# Side-chain requirements of a minibinder against a DUF4426 domain

The site considered here, on a DUF4426 domain-containing protein from Pseudomonadota, posed a problem of mixed chemistry. Aromatic and aliphatic side chains on its helices, strands and loops lay among charged and polar ones, so a binder had to cover nonpolar surface without depriving polar groups of partners. All structures were modeled, and every effect on binding should be read as a prediction drawn from them, not a measurement.

Target sequence: MHNAINACIKTFFILAISLGSVNTFAENSQEFGDYVIHYNAFRSDTISTEVAKQYGLTRANNRVLINIAVLKKVLNTTGKPTSSVITGHASNLTGQLKQLEFKEIKEGTAIYYLADTKISDGEFLKFNIKIIPEGETRAARLKFDKRFFTY

Starting binder sequence: HESEEEREERERRQERQLMRLFLEFMIIVGLEEADIQAFRAVLDQGPGTEEELDRMMDEIMEKNELFAALFAGALIPQMQ

The binder had 80 residues arranged in four helices. Helix 1 ran past target F13 and F25, helix 2 met target T78, and helix 3 lay against target N6. Helix 4 reached from target Y55 and Y112 across to F12. Each trial introduced one or two binder mutations into the best design so far, termed the baseline, and was judged against it.

## 1. A74→Y

Binder A74, in helix 4, rested against target F25. Its replacement with tyrosine was predicted to be deleterious, and the baseline was retained. The variant could not be placed reliably on the target; a phenol ring may have been too large for the space a methyl group had occupied.

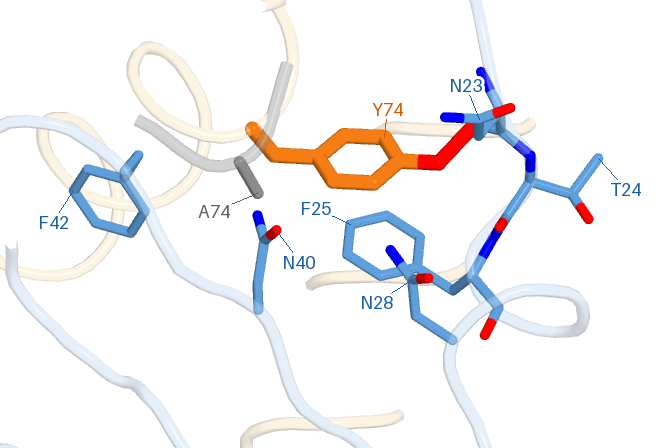
A74→Y near target F25, N40 and F42, with the old side chain in gray, the new one in orange and target residues in blue. In every panel, a dashed line is a polar contact in that particular model; the discussion ignores those that don't recur across predictions.

## 2. I28→M/L66→E

In helix 1, binder I28 touched target F25 and H38, while L66 of helix 4 sat among target Y55, I105, Y112 and L114. The pair of mutations was predicted to be severely damaging and was discarded. No dependable binding geometry emerged. Burying a carboxylate in a nonpolar pocket was a plausible cause, although neither mutation was tested alone.

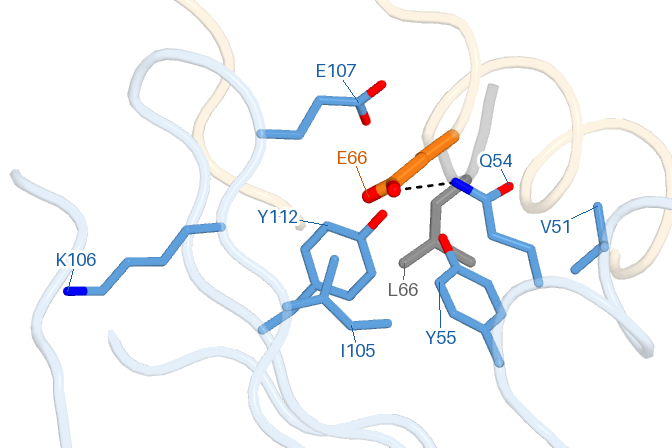
L66→E with target Y55, I105, E107 and Y112.

## 3. I36→L

Binder I36, in helix 2, only grazed target T78. Leucine here was predicted to be deleterious and was not kept. The model gave no trustworthy bound arrangement, and so marginal an original contact did not explain the result.

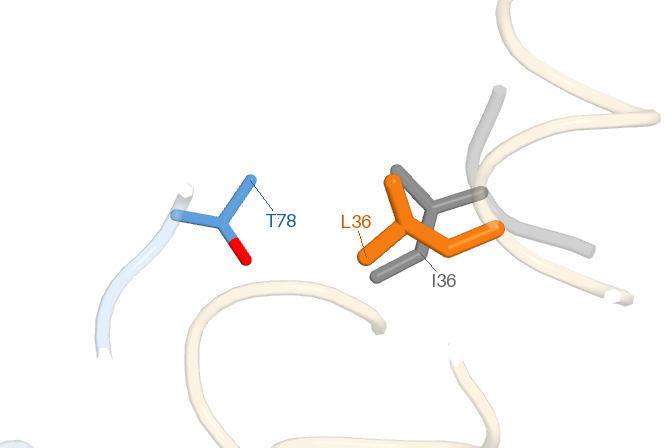
I36→L beside target T78.

## 4. L75→F

Binder L75 of helix 4 lay against target F13. Phenylalanine was predicted to be strongly deleterious, leaving the baseline unchanged. The variant's position on the target was uncertain. Aromatic rings can pack well together, but this space probably suited the smaller, more adaptable leucine.

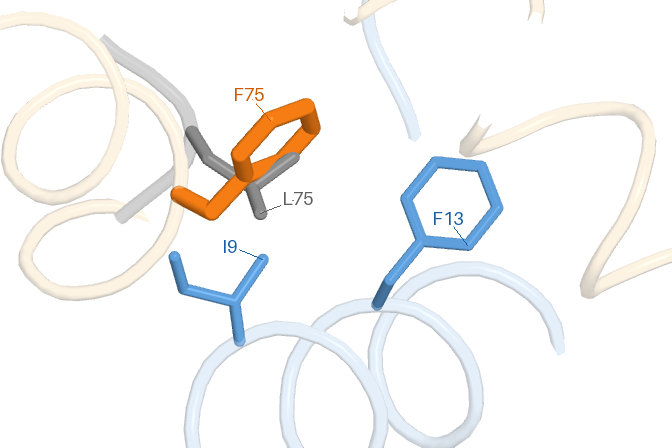
L75→F beside target I9 and F13.

## 5. L31→N/F71→M

Binder L31, in the loop after helix 1, brushed target T109, A110 and Y112, and F71 of helix 4 contacted target I9 and F25. Together the mutations were predicted to be highly damaging, and both were dropped. No reliable complex was obtained. Losing the bridging ring may have mattered, as may making the loop more polar.

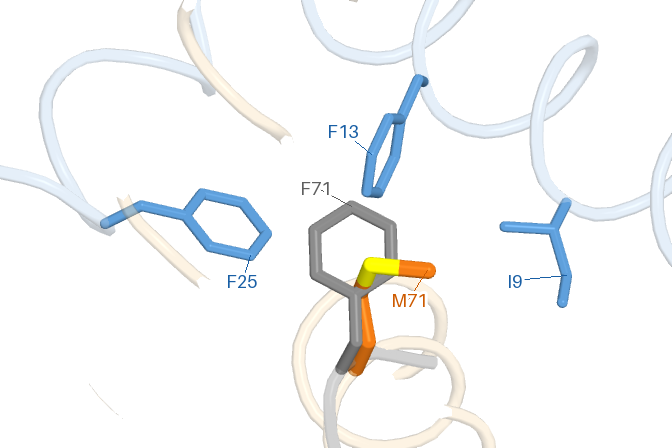
F71→M among target I9, F13 and F25.

## 6. E15→D

Binder E15, in helix 1, formed a salt bridge with target K10. Shortening it to aspartate was predicted to be beneficial, and the variant became the baseline.

D15 made no persistent target contact. Far from the mutation, binder P77 moved from target F42 to A16 and L19, binder Q78 lost its hydrogen bond to the backbone of target N23, and binder M79 left target F12. These changes did not readily explain the gain, although exposed salt bridges often contribute little because water competes for both charges.

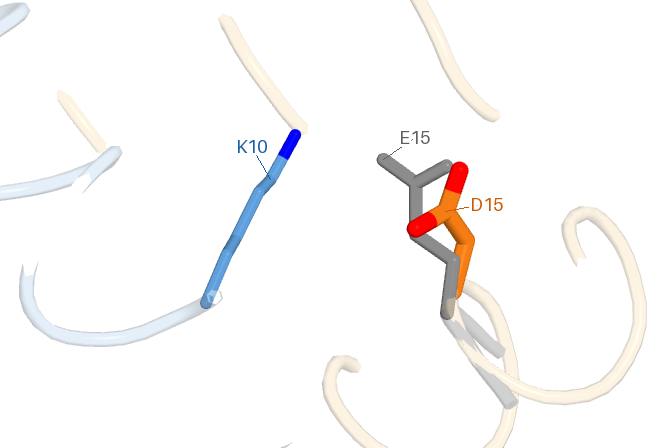
E15→D beside target K10.

## 7. E65→D/L75→S

In helix 4, binder E65 lay near the like charge of target E50 and hydrogen-bonded through its backbone to target E107, while binder L75 met target F13. This combination was predicted to be strongly deleterious and was set aside. D65 preserved the backbone bond, but S75 left target F13 and merely skimmed target F25. Lost hydrophobic packing was a likely contributor, though the two effects were not separated.

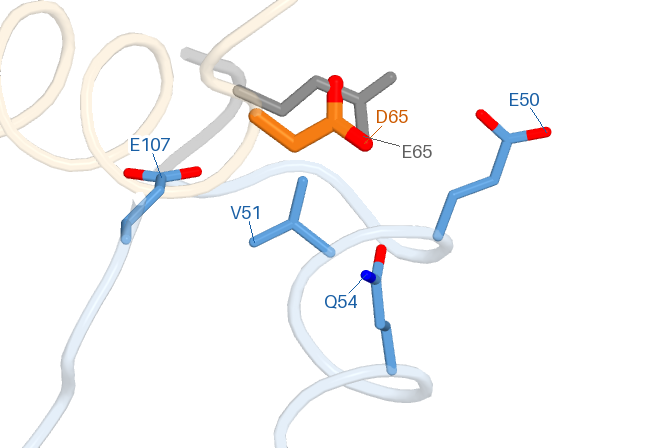
E65→D with target E50, V51, Q54 and E107.

## 8. D58→Y/M61→S

On helix 3, binder D58 hydrogen-bonded to target N6, and binder M61 covered target I5, N6 and I9. The double mutation was predicted to be severely damaging, so the baseline stood. The binding mode was unresolved. Tyrosine might have crowded the target helix, or serine might have left its isoleucines uncovered.

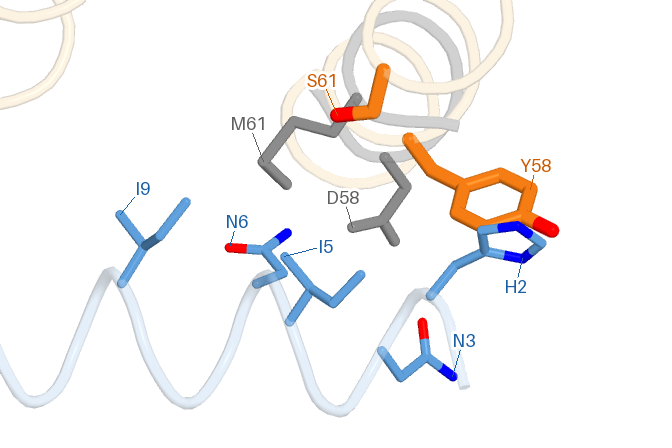
D58→Y/M61→S, with the variant laid onto the earlier design's pose, near target H2, N3, I5, N6 and I9.

## 9. Q17→E/L21→Q

Binder Q17 and L21, a turn apart on helix 1, both touched target F13. The glutamine also hydrogen-bonded to target N23, and the leucine reached target N23, T24 and F25. Changing both was predicted to be highly deleterious, and neither change was retained. The variant lacked a credible docked position, perhaps because added charge and polarity suited this aromatic surface poorly.

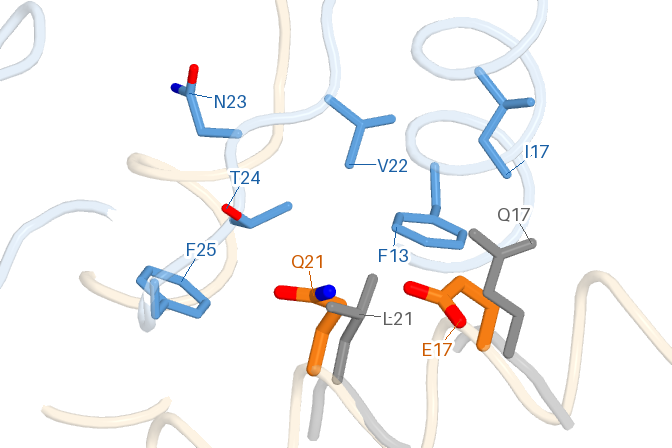
Q17→E/L21→Q with target F13, N23, T24 and F25.

## 10. L21→Q

This trial altered only binder L21, which spanned target F13 and the N23 to F25 loop. Glutamine was predicted to be severely damaging by itself and was rejected. Q21 still touched target F13 and F25 but no longer N23 or T24, and binder E24 lost its hydrogen bond to the backbone of target F25. An amide between aromatic rings probably shed water without adequate compensation. This mutation could therefore have sufficed for the preceding outcome.

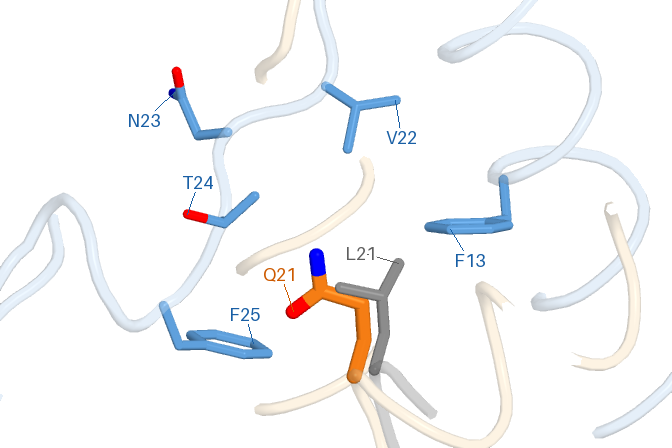
L21→Q with target F13, V22, N23, T24 and F25.

## 11. I36→S/D58→T

In the current baseline, binder I36 leaned on target T78, and binder D58 hydrogen-bonded to target N6. The paired mutations were predicted to be strongly deleterious and were not carried forward. New contacts could not be assigned with confidence. Serine and threonine both favor helices only weakly, so the binder's fold may have suffered, but neither could be singled out.

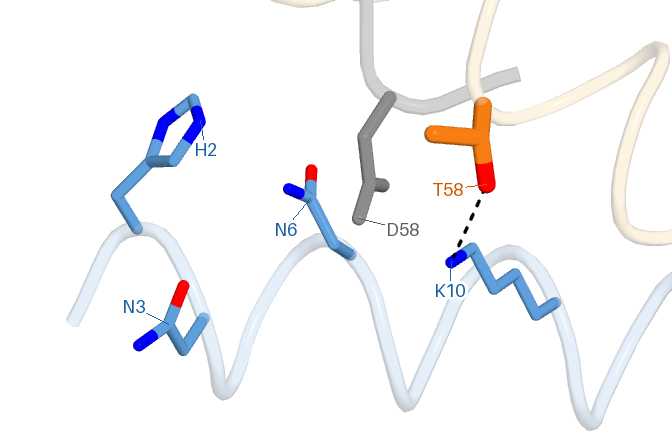
D58→T near target H2, N3, N6 and K10.

## 12. D58→E

Binder D58, the partner of target N6, was lengthened by a methylene group. The change was predicted to be neutral, and the baseline kept aspartate. E58 touched target N3 instead, while binder E62 gained a hydrogen bond to target H2. The original bond to N6 thus appeared replaceable, at least with the charge preserved.

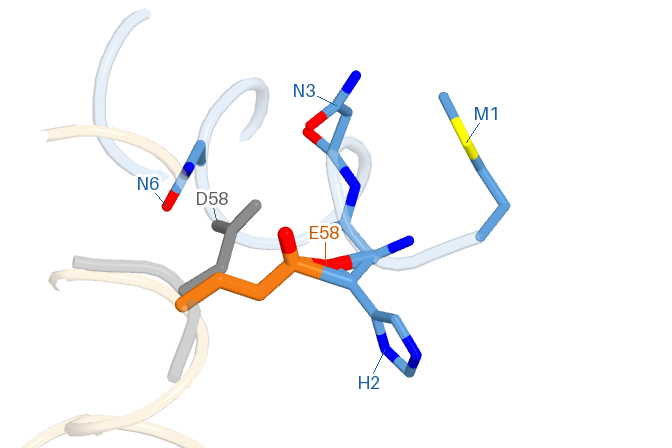
D58→E near target M1, H2, N3 and N6.

## 13. P77→D

Binder P77, near the end of helix 4, contacted target A16 and L19. Aspartate was predicted to be strongly advantageous and entered the baseline.

D77 lay against target F42 and formed a salt bridge with target K146. Binder A72 now touched target I9, and binder Q17 and Q78 both engaged target V22. The new charge pair was a likely source of the gain. Removing proline, which cannot donate a backbone hydrogen bond, may also have let the helix settle more favorably.

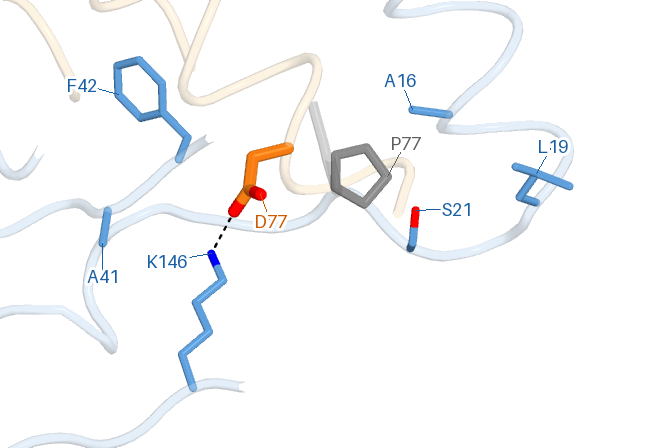
P77→D with target A16, L19, F42 and K146.

## 14. E24→V/E65→L

Binder E24 of helix 1 hydrogen-bonded to target T24 and the backbone of target F25 and A26, while the backbone of binder E65 bonded to target E107. Replacing both acids was predicted to be tolerated without gain, and the baseline was unchanged. V24 made only glancing contact with target A26, whereas L65 kept the backbone bond. The lost hydrogen bonds may have been worth little, or the mutations may have offset each other.

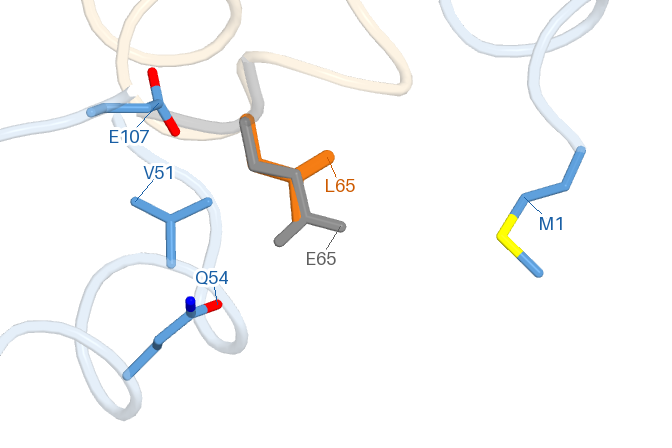
E65→L with target M1, V51, Q54 and E107.

## 15. I28→S/E65→P

Binder I28 contacted target F25 and H38, and binder E65, at the start of helix 4, held its backbone bond to target E107. Jointly, the mutations were predicted to be beneficial, and both joined the baseline.

S28 touched only target H38, and P65 lost the bond, lightly brushing target V51 and E107. The contacts therefore did not account for the improvement. Proline is often well accommodated in a helix's first turn and may have stiffened it, but neither mutation could be credited individually.

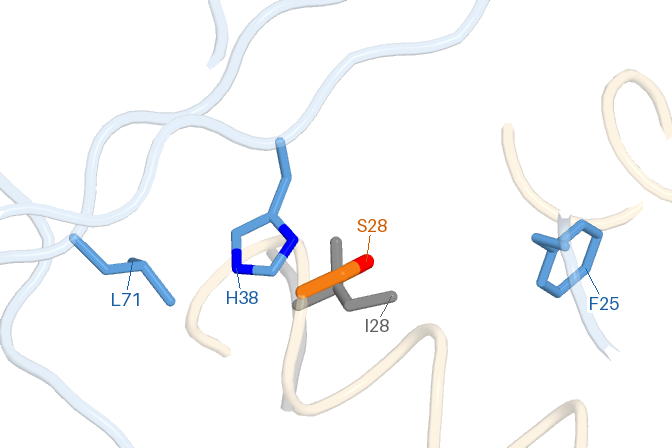
I28→S near target F25, H38 and L71.

## 16. L66→W

Binder L66 occupied the pocket lined by target Y55, I105, Y112 and L114. Tryptophan was predicted to be damaging, so leucine stayed. W66 kept those contacts and extended to target V51 and L57. The added reach brought no predicted advantage, possibly because the indole strained the fit. Together with trial 2, this suggested a preference for a nonpolar side chain of moderate size.

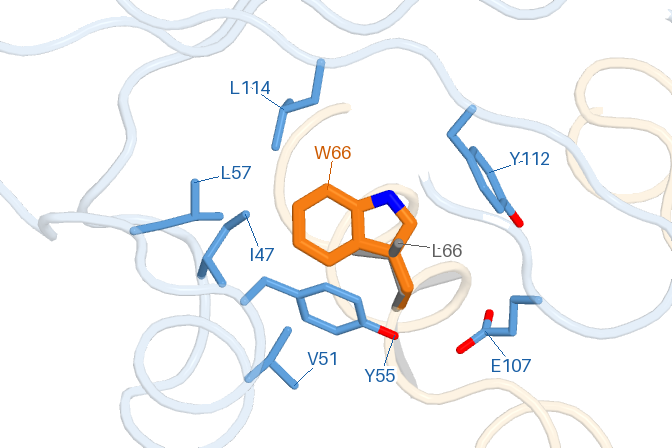
L66→W among target V51, Y55, L57, Y112 and L114.

## 17. L18→M/E62→Q

Binder L18 of helix 1 met target I9, K10 and F13, and E62 of helix 3 touched target H2. The net effect of the mutations was predicted to be neutral, and they were not adopted. M18 retained target K10 and F13 but lost I9, while Q62 only grazed target N3. Methionine probably preserved enough of leucine's nonpolar packing.

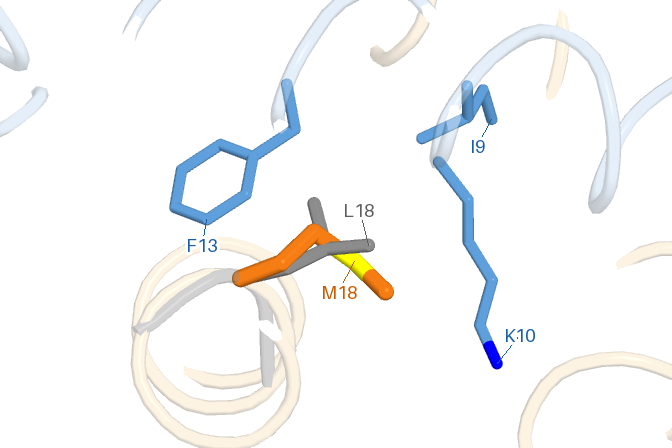
L18→M beside target I9, K10 and F13.

## 18. E32→G

Binder E32, in the loop before helix 2, hydrogen-bonded through its backbone to target T109. Glycine was predicted to be tolerated but no better, and the baseline remained. G32 made the same bond, consistent with an interaction that needed no side chain.

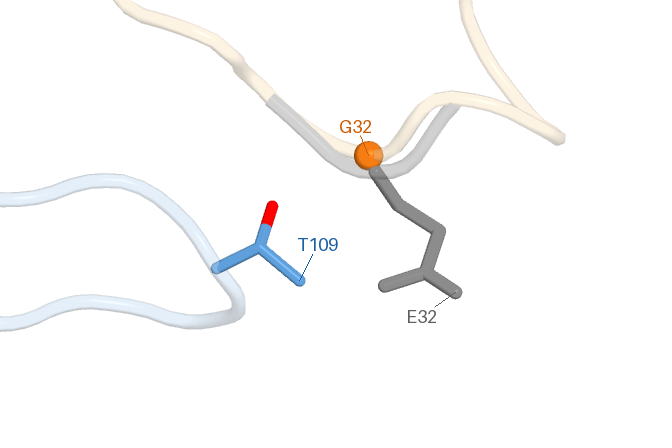
E32→G beside target T109.

## The final design and the target's preferences

The best design carried E15→D/I28→S/E65→P/P77→D, a set predicted to be strongly beneficial relative to the start.

Final binder sequence: HESEEEREERERRQDRQLMRLFLEFMISVGLEEADIQAFRAVLDQGPGTEEELDRMMDEIMEKNPLFAALFAGALIDQMQ

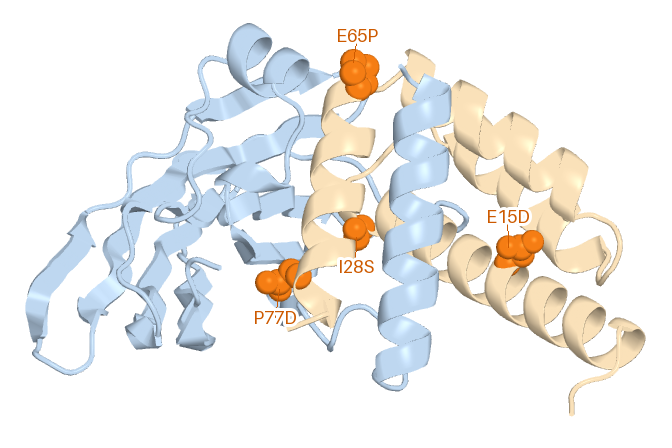
The whole final complex, with the target in pale blue, the binder in pale orange and side chains that differ from the start as orange spheres.

The predictions favored a nonpolar interface of closely matched size: binder L21 and L75 against target F13, binder L66 in the pocket by target Y55 and Y112, and a small residue at binder position 74. Binder M61 and F71 also appeared to carry the interface, although they were changed only in pairs. Leucine or methionine seemed adequate at binder position 18.

At the periphery, the models favored aspartate at binder position 77, within reach of target K146, along with aspartate at 15, isoleucine at 36, and serine at 28 combined with proline at 65. Binder position 58 accepted either acid, and positions 24, 32 and 62 appeared permissive. The predictions argued against polar side chains on the target's aromatic patches, and against large rings at binder positions 66, 74 and 75, where smaller nonpolar residues already fitted.